Biochemist: The target is a NUDIX hydrolase from Alphaproteobacteria: MRLYPDRPWVGIGIVIHKDDDILLIKRAKPPYAGQWSLPGGAQDLGETIFQGAYREALEETNIKTTDHRLIDIVDSIHKDENDKIEYHYTLIEVSCLYKSGTLKAMDDASAAQWVPFTKIGNYGLRDETLRIITQSYLSRNASETEE

The starting minibinder is: SEETRRMIIELLQLIIEILYKFRVMARDRLMALRAEGASEEEVQRAEDRFEEIAKAMVRAIRALQREKARQ

Folding the sequences together gives this model.
């Protein structure tokens, strides 16, 4: 966790669609060990956001992804009791499709699961995560198709 | 007519927004029940309610997709 940074960090969150399922991972390490969330991590120096999304998905879940699209940009800014910036992430939320690979929880994931969109509420997801997944699902199922 | 089609699209978008809010409430109910150690039956009913609302949302999303694809 990057506390009291001298600049914002760029985080990448990834909604991976396979049919009507969404890929969720269970965090392996503190402070959020045991909590379900989207795959993701910090952007590496020298990579684009979409390259980072592809890399994080592969590293955490062994899944190769395609058709990456921006969902939203979310500012995550938290101040401590003394009004100092405790952490500051610019979160880039990316939608993509399953391309290939056999699902395997790896790296910072103790479990990984394809979850039907209708059952994601069983996983204790935060409001923002639920919103982002829904927005991605709308983009894939309600938007205009290929031009 | 194009005006009718646009009105249907707007109505479906509103329905999806409302269903999303109900789904958030259902998720909050589920989390509260789990936190207080509610019975397996109560938790299951709350899970089912979230799923029912989510299914309604999927139907509305599919209908919206069909309306947007019409020419």

Where do they meet?

Structural biologist: Nothing here is measured in a lab; structures and outcomes alike are computed. The binder's two helices lie across the target's stretch from Phe117 to Ala142, which includes a loop around Asn122. The first helix faces Asp127, Leu130 and Thr134, the second Phe117, Thr118 and Tyr137. Residues numbered above 100 are the target's, as is Asp20; the rest are the binder's. Each design is compared with the parent sequence, the best so far.

Biochemist: Is the Lys55Gln, Leu64Glu, Lys68Glu design predicted to bind worse than the start?

Structural biologist: Yes, far worse. In the parent, Lys55 rests on Thr118, while Leu64 and Lys68 graze Ala142. The new acids might repel nearby Glu144, but no reliable pose emerges to show it.

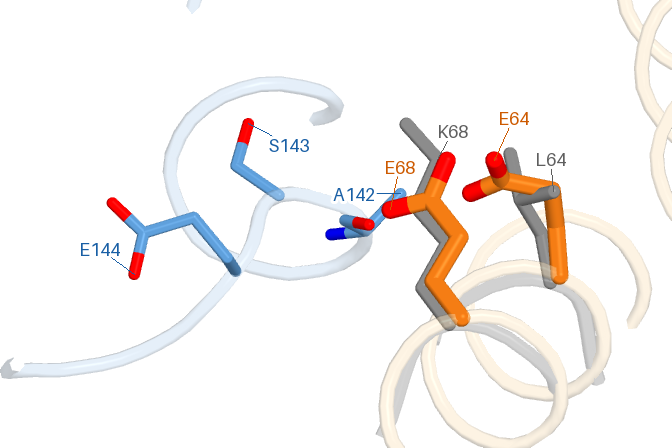
Lys68Glu and Leu64Glu near Ala142 and Glu144, with old side chains gray, new ones orange and target residues blue. Here and below, any dashes link polar atoms that lie close in one sampled model; the text counts only contacts that most of the models share.

Biochemist: Does binding survive Asp28Phe, Ile61Val and Gln65Met intact?

Structural biologist: No, it is predicted to weaken sharply, with no dependable pose. Replacing Asp28 removes a like charge near Asp127. But Ile61 nestles against Tyr137, Leu138, Asn141 and Ala142, with Gln65 alongside, and the smaller valine may underfill that spot.

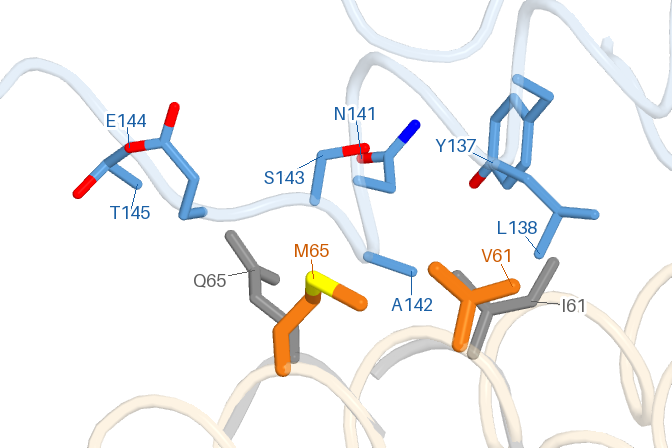
Ile61Val and Gln65Met beside Tyr137, Leu138, Asn141 and Ala142.

Biochemist: What are Arg34His and Gln65Met likely to do to binding?

Structural biologist: Likely diminish it greatly. Arg34 hydrogen-bonds to the backbone of Asn122, which histidine may be too short to reach. Gln65, against Asn141 and Ala142, changes too, and the placement is too uncertain to divide the blame.

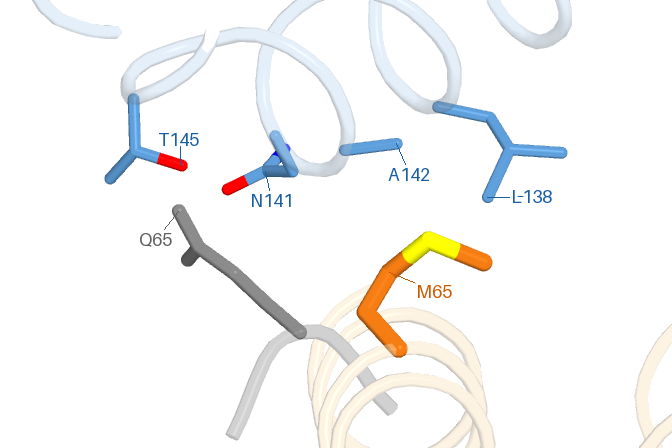
Gln65Met near Leu138, Asn141 and Ala142.

Biochemist: Does the Val24Ser, Glu47Leu, Glu51Lys design hold on as well as before?

Structural biologist: No, much less well in the prediction, which finds no convincing pose. Val24 has no steady contact and Glu47 leans on Asn122. Glu51 lies against Thr118 and Lys119, so a lysine there could meet repulsion.

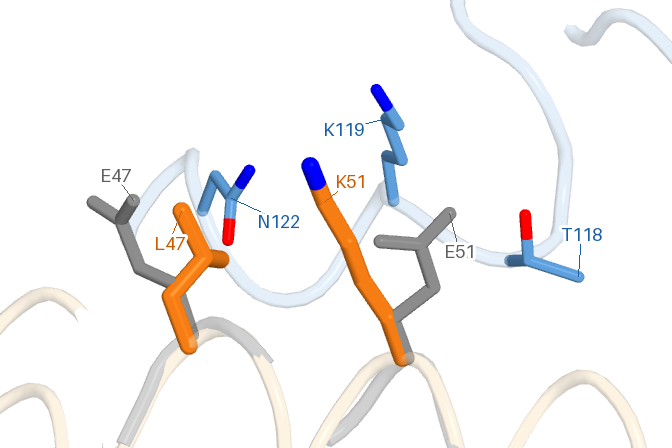
Glu51Lys and Glu47Leu near Thr118, Lys119 and Asn122.

Biochemist: Is the Lys55Gln, Arg62Lys design worse than the parent?

Structural biologist: Yes, it is predicted to be worse. Arg62 forms a salt bridge with the target's Asp20, and lysine keeps the charge but has less reach. With the pose unsettled, altered packing of position 55 on Thr118 is also a suspect.

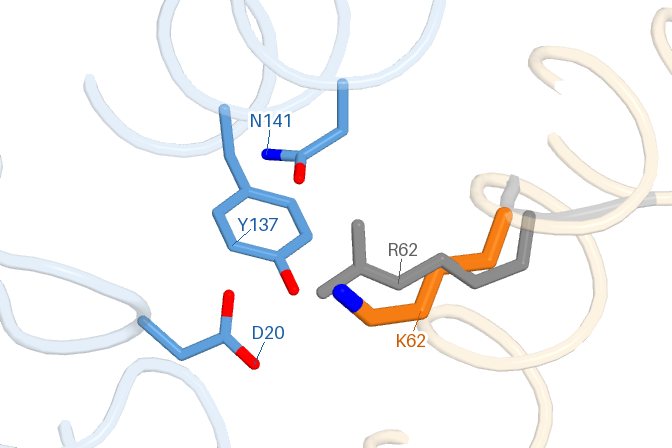
Arg62Lys with the target's Asp20, Tyr137 and Asn141.

Biochemist: Does binding survive Ile16Tyr and Glu51Trp?

Structural biologist: No, modelled binding falls steeply. Ile16 only brushes Leu138, while Glu51 offers a negative charge beside Lys119. Two bulky rings may crowd the interface, though no trustworthy pose confirms that.

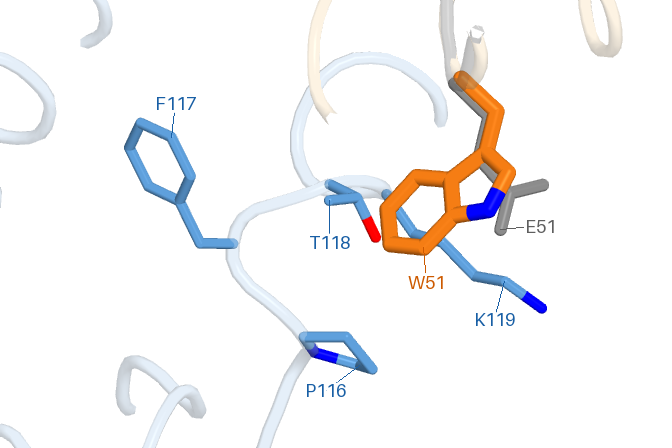
Glu51Trp near Phe117, Thr118 and Lys119.

Biochemist: What's Tyr20Trp likely to do?

Structural biologist: Likely diminish binding a great deal. Tyr20 sits against Thr134, and the mutant finds no clear placement. Presumably the larger ring doesn't fit this parent's arrangement.

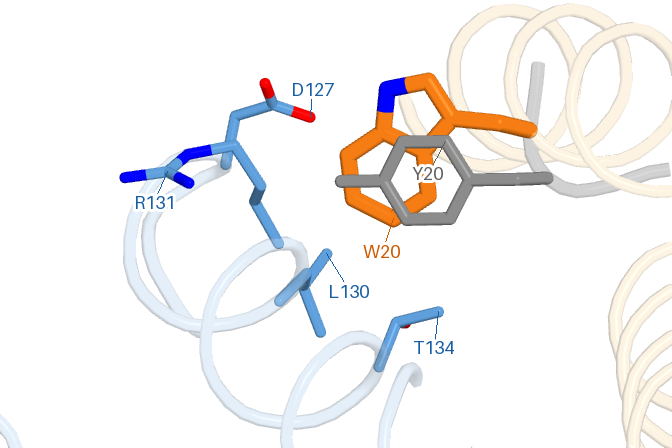
Tyr20Trp near Leu130, Arg131 and Thr134.

Biochemist: With Arg34Tyr and Lys55Arg, does it hold on as well?

Structural biologist: No, its predicted hold is far weaker and its pose uncertain. Position 55 stays long and positive beside Thr118, so I suspect the rigid tyrosine, which may not reproduce arginine's bond to the Asn122 backbone.

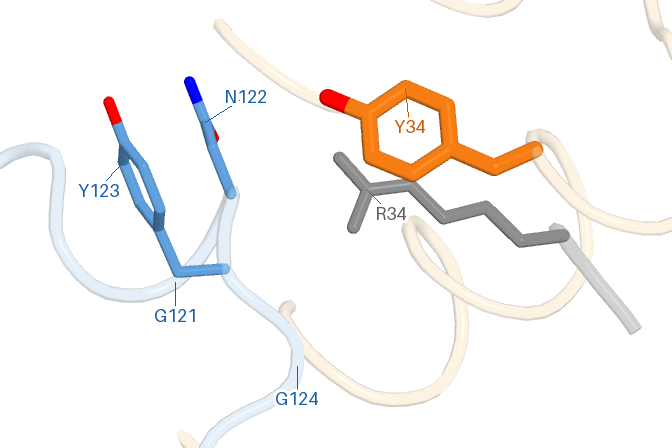
Arg34Tyr beside Gly121, Asn122 and Tyr123.

Biochemist: Is the Val58Thr design worse at binding?

Structural biologist: Yes, far worse by prediction, with no settled pose. Val58 packs against the rings of Phe117 and Tyr137. Threonine is about the same size, so the likely cost is putting a hydroxyl into a greasy contact.

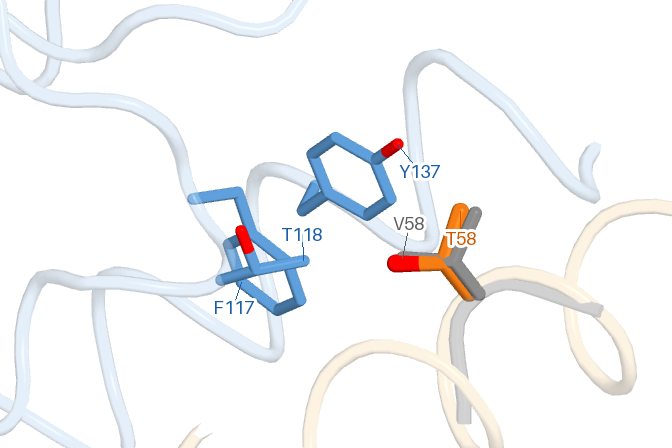
Val58Thr with Phe117, Thr118 and Tyr137.

Biochemist: Does binding survive Arg23His and Lys68Ala intact?

Structural biologist: Yes, and it is predicted to improve greatly, making this the parent sequence. Arg23 hydrogen-bonds to Thr134, whereas His23 packs against Leu130. Ala68 gives up a marginal touch on Ala142. Elsewhere, Arg62 gains a hydrogen bond to Tyr137 and Gln65 bonds to the backbone of Leu138 and Arg140, while Ile61 leaves Asn141 and Gln65 leaves Ala142. Shorter side chains may let the helices settle better, but neither mutation can be credited alone.

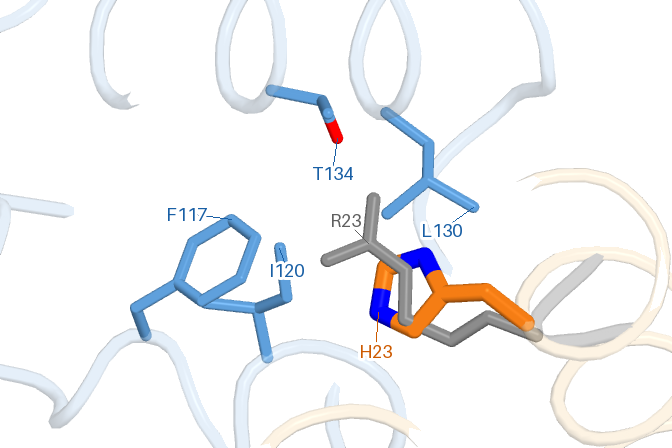
Arg23His with Phe117, Leu130 and Thr134.

Biochemist: What are Arg34Gln and Ala54Gly likely to do?

Structural biologist: Likely diminish binding severely, leaving no reliable pose. Glutamine shortens and neutralizes the side chain that reaches the Asn122 backbone. Glycine removes the methyl resting on Thr118 and tends to loosen helices. Either could be responsible.

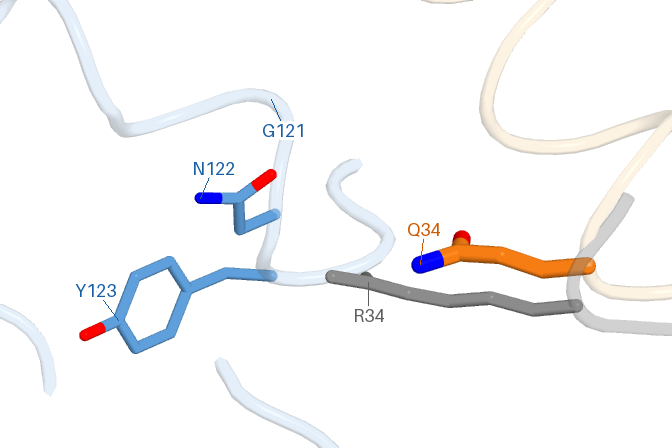
Arg34Gln near Gly121, Asn122 and Tyr123.

Biochemist: Does the Gln65Ala design still hold on as well?

Structural biologist: Yes, and even better in the model, so it becomes the parent. Glutamine's backbone hydrogen bonds go, as do Arg62's bond to Tyr137 and Tyr20's contact with Arg131. In exchange, Ala65 sits against Ala142 and Ile61 regains Asn141. In this pose, close packing seems worth more than those bonds.

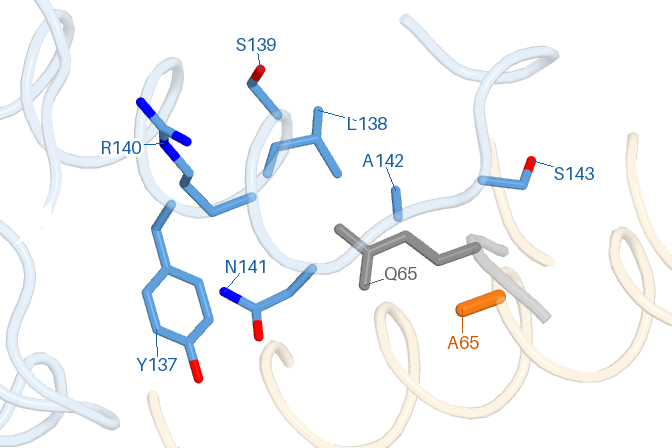
Gln65Ala beside Leu138, Arg140, Asn141 and Ala142.

Biochemist: Is the Glu51Asp design worse than that parent?

Structural biologist: Yes, predicted binding is far worse. Glu51 lies along Thr118 and Lys119, but Asp51 makes no steady contact, and the binder adopts a different pose. The charge is unchanged, so length probably matters.

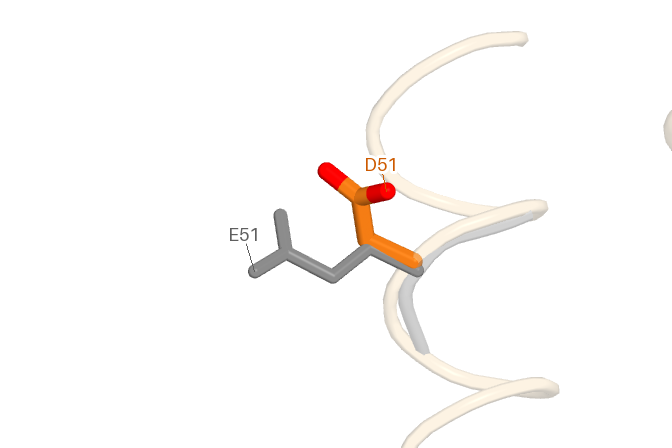
Glu51Asp on the binder.

Biochemist: Does binding survive Ile9Asp and Glu47His?

Structural biologist: No, it is expected to weaken drastically, and no clear pose appears. Histidine might sit poorly where Glu47 meets Asn122. Ile9 has no steady target contact, so any harm from aspartate may come through the binder's own fold.

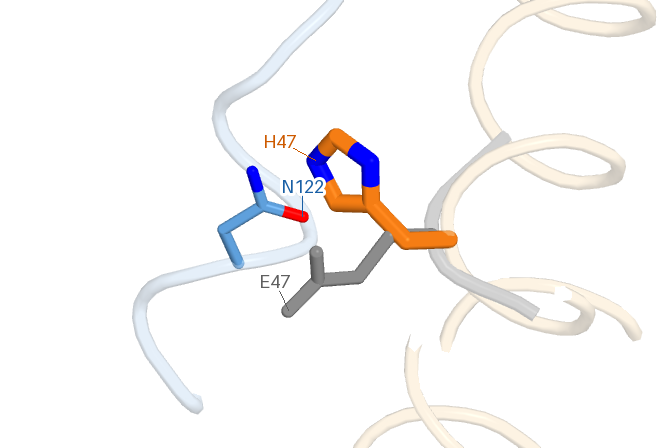
Glu47His beside Asn122.

Biochemist: What's Tyr20Trp likely to do in the current parent?

Structural biologist: Likely diminish binding greatly. Tyrosine's contact with Thr134 goes, and tryptophan finds no steady replacement. The binder shifts, parting Met31 from Gly124 and Phe50 from Thr118.

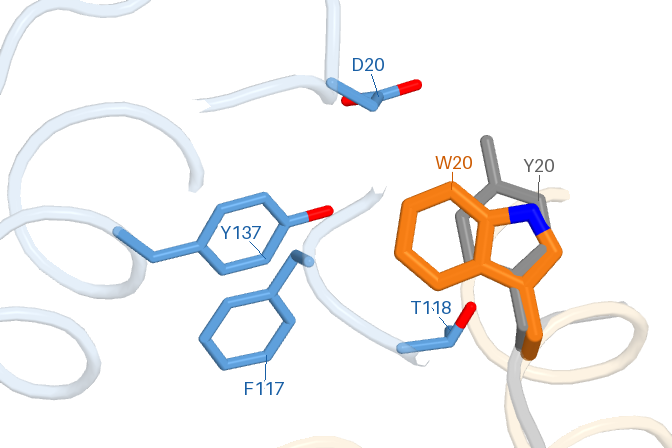
Tyr20Trp with the target's Asp20, Phe117, Thr118 and Tyr137.

Biochemist: Does the Arg27Lys, Glu47Ala design hold on as well?

Structural biologist: Yes, about as well in the prediction, so the parent stays. Like arginine, Lys27 forms a salt bridge with Asp127, hydrogen-bonds to the Leu125 backbone and packs on Leu130. Ala47 only skims Asn122, and Tyr20 picks up Arg131. Apparently either long cation serves at 27, and Glu47 is dispensable in this pairing.

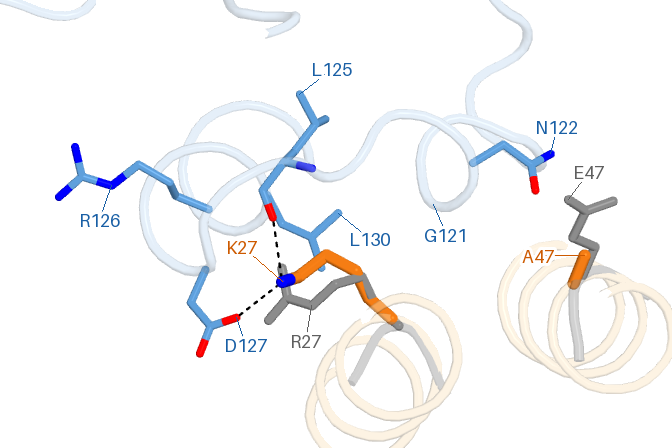
Arg27Lys and Glu47Ala with Asn122, Leu125, Asp127 and Leu130.

Biochemist: Is the Tyr20His, Phe50Tyr, Arg62Ile design worse?

Structural biologist: Yes, far worse as modelled, without a credible pose. It shrinks the ring on Thr134, adds a hydroxyl where Phe50 fits against Thr118, Ile120 and Gly121, and removes the charge paired with the target's Asp20. Their effects can't be separated.

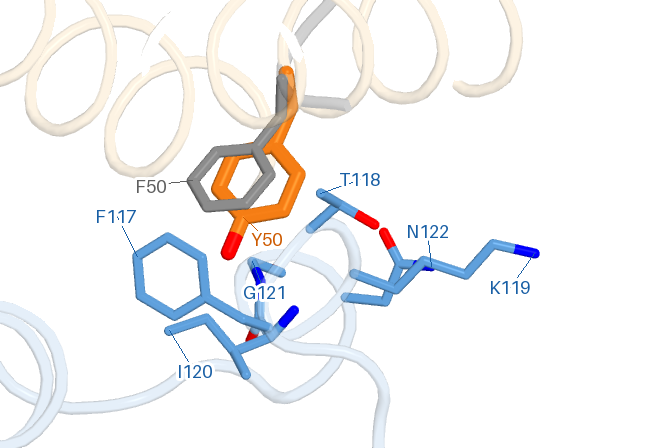
Phe50Tyr near Thr118, Ile120 and Gly121.

Biochemist: Does binding survive Tyr20Trp, Leu33Met and Ala65Gln intact?

Structural biologist: Yes, and it is predicted to improve, so all three are kept. The binder shifts: position 20 trades Thr134 for the hydrophobic Leu138, and His23 moves from Leu130 to Thr134. Position 65 swaps packing on Ala142 for a hydrogen bond to the Asn141 backbone. Arg27 loses its Leu125 bond but gains Arg131, and Met31 moves from Gly124 to Asp127.

Tryptophan alone does badly, and glutamine earlier trails alanine, so the gain seems to depend on the combination. Position 33 has no steady target contact before or after, and the contacts don't explain its role.

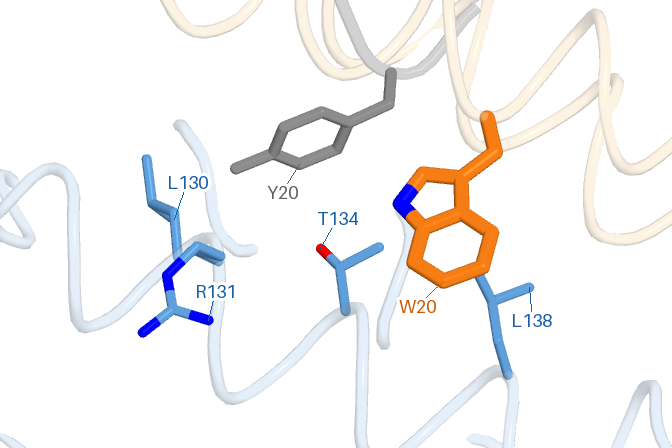
Tyr20Trp with Leu130, Arg131, Thr134 and Leu138.

Biochemist: Which design comes out best overall?

Structural biologist: That one, with a confidently modelled interface and far better predicted binding than the start. It carries Tyr20Trp, Arg23His, Leu33Met and Lys68Ala, with Gln65 restored: SEETRRMIIELLQLIIEILWKFHVMARDRLMAMRAEGASEEEVQRAEDRFEEIAKAMVRAIRALQREAARQ

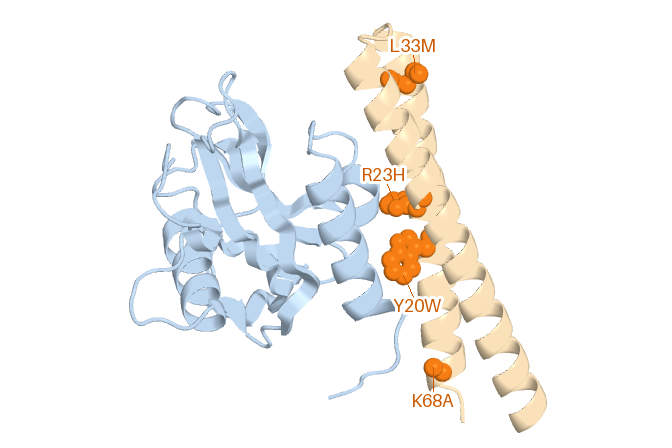
The final complex, with the target pale blue, the binder pale orange and side chains that differ from the start as orange spheres.

Biochemist: So what does this target want from a binder?

Structural biologist: The predictions favor a nonpolar face on the second helix: Phe50 against Gly121 and Leu130, Ala54 on Phe117 and Thr118, Met57 on Leu138, and Val58 and Ile61 on Tyr137. Around it they favor long charged side chains: arginine or lysine at 27 for Asp127, glutamate at 51 for Lys119, Arg62 for the target's Asp20, and Arg34 reaching the loop backbone. The clearest single-mutation evidence is at 51 and 58; much of the rest comes from contacts and combined mutations.

They also favor His23 paired with Ala68. Positions 20 and 65 depend on the pose: tyrosine with alanine does well, and tryptophan with glutamine does better when Met33 accompanies them. They argue against a hydroxyl at 58, a shorter acid at 51, and enlarging the ring at 20 on its own.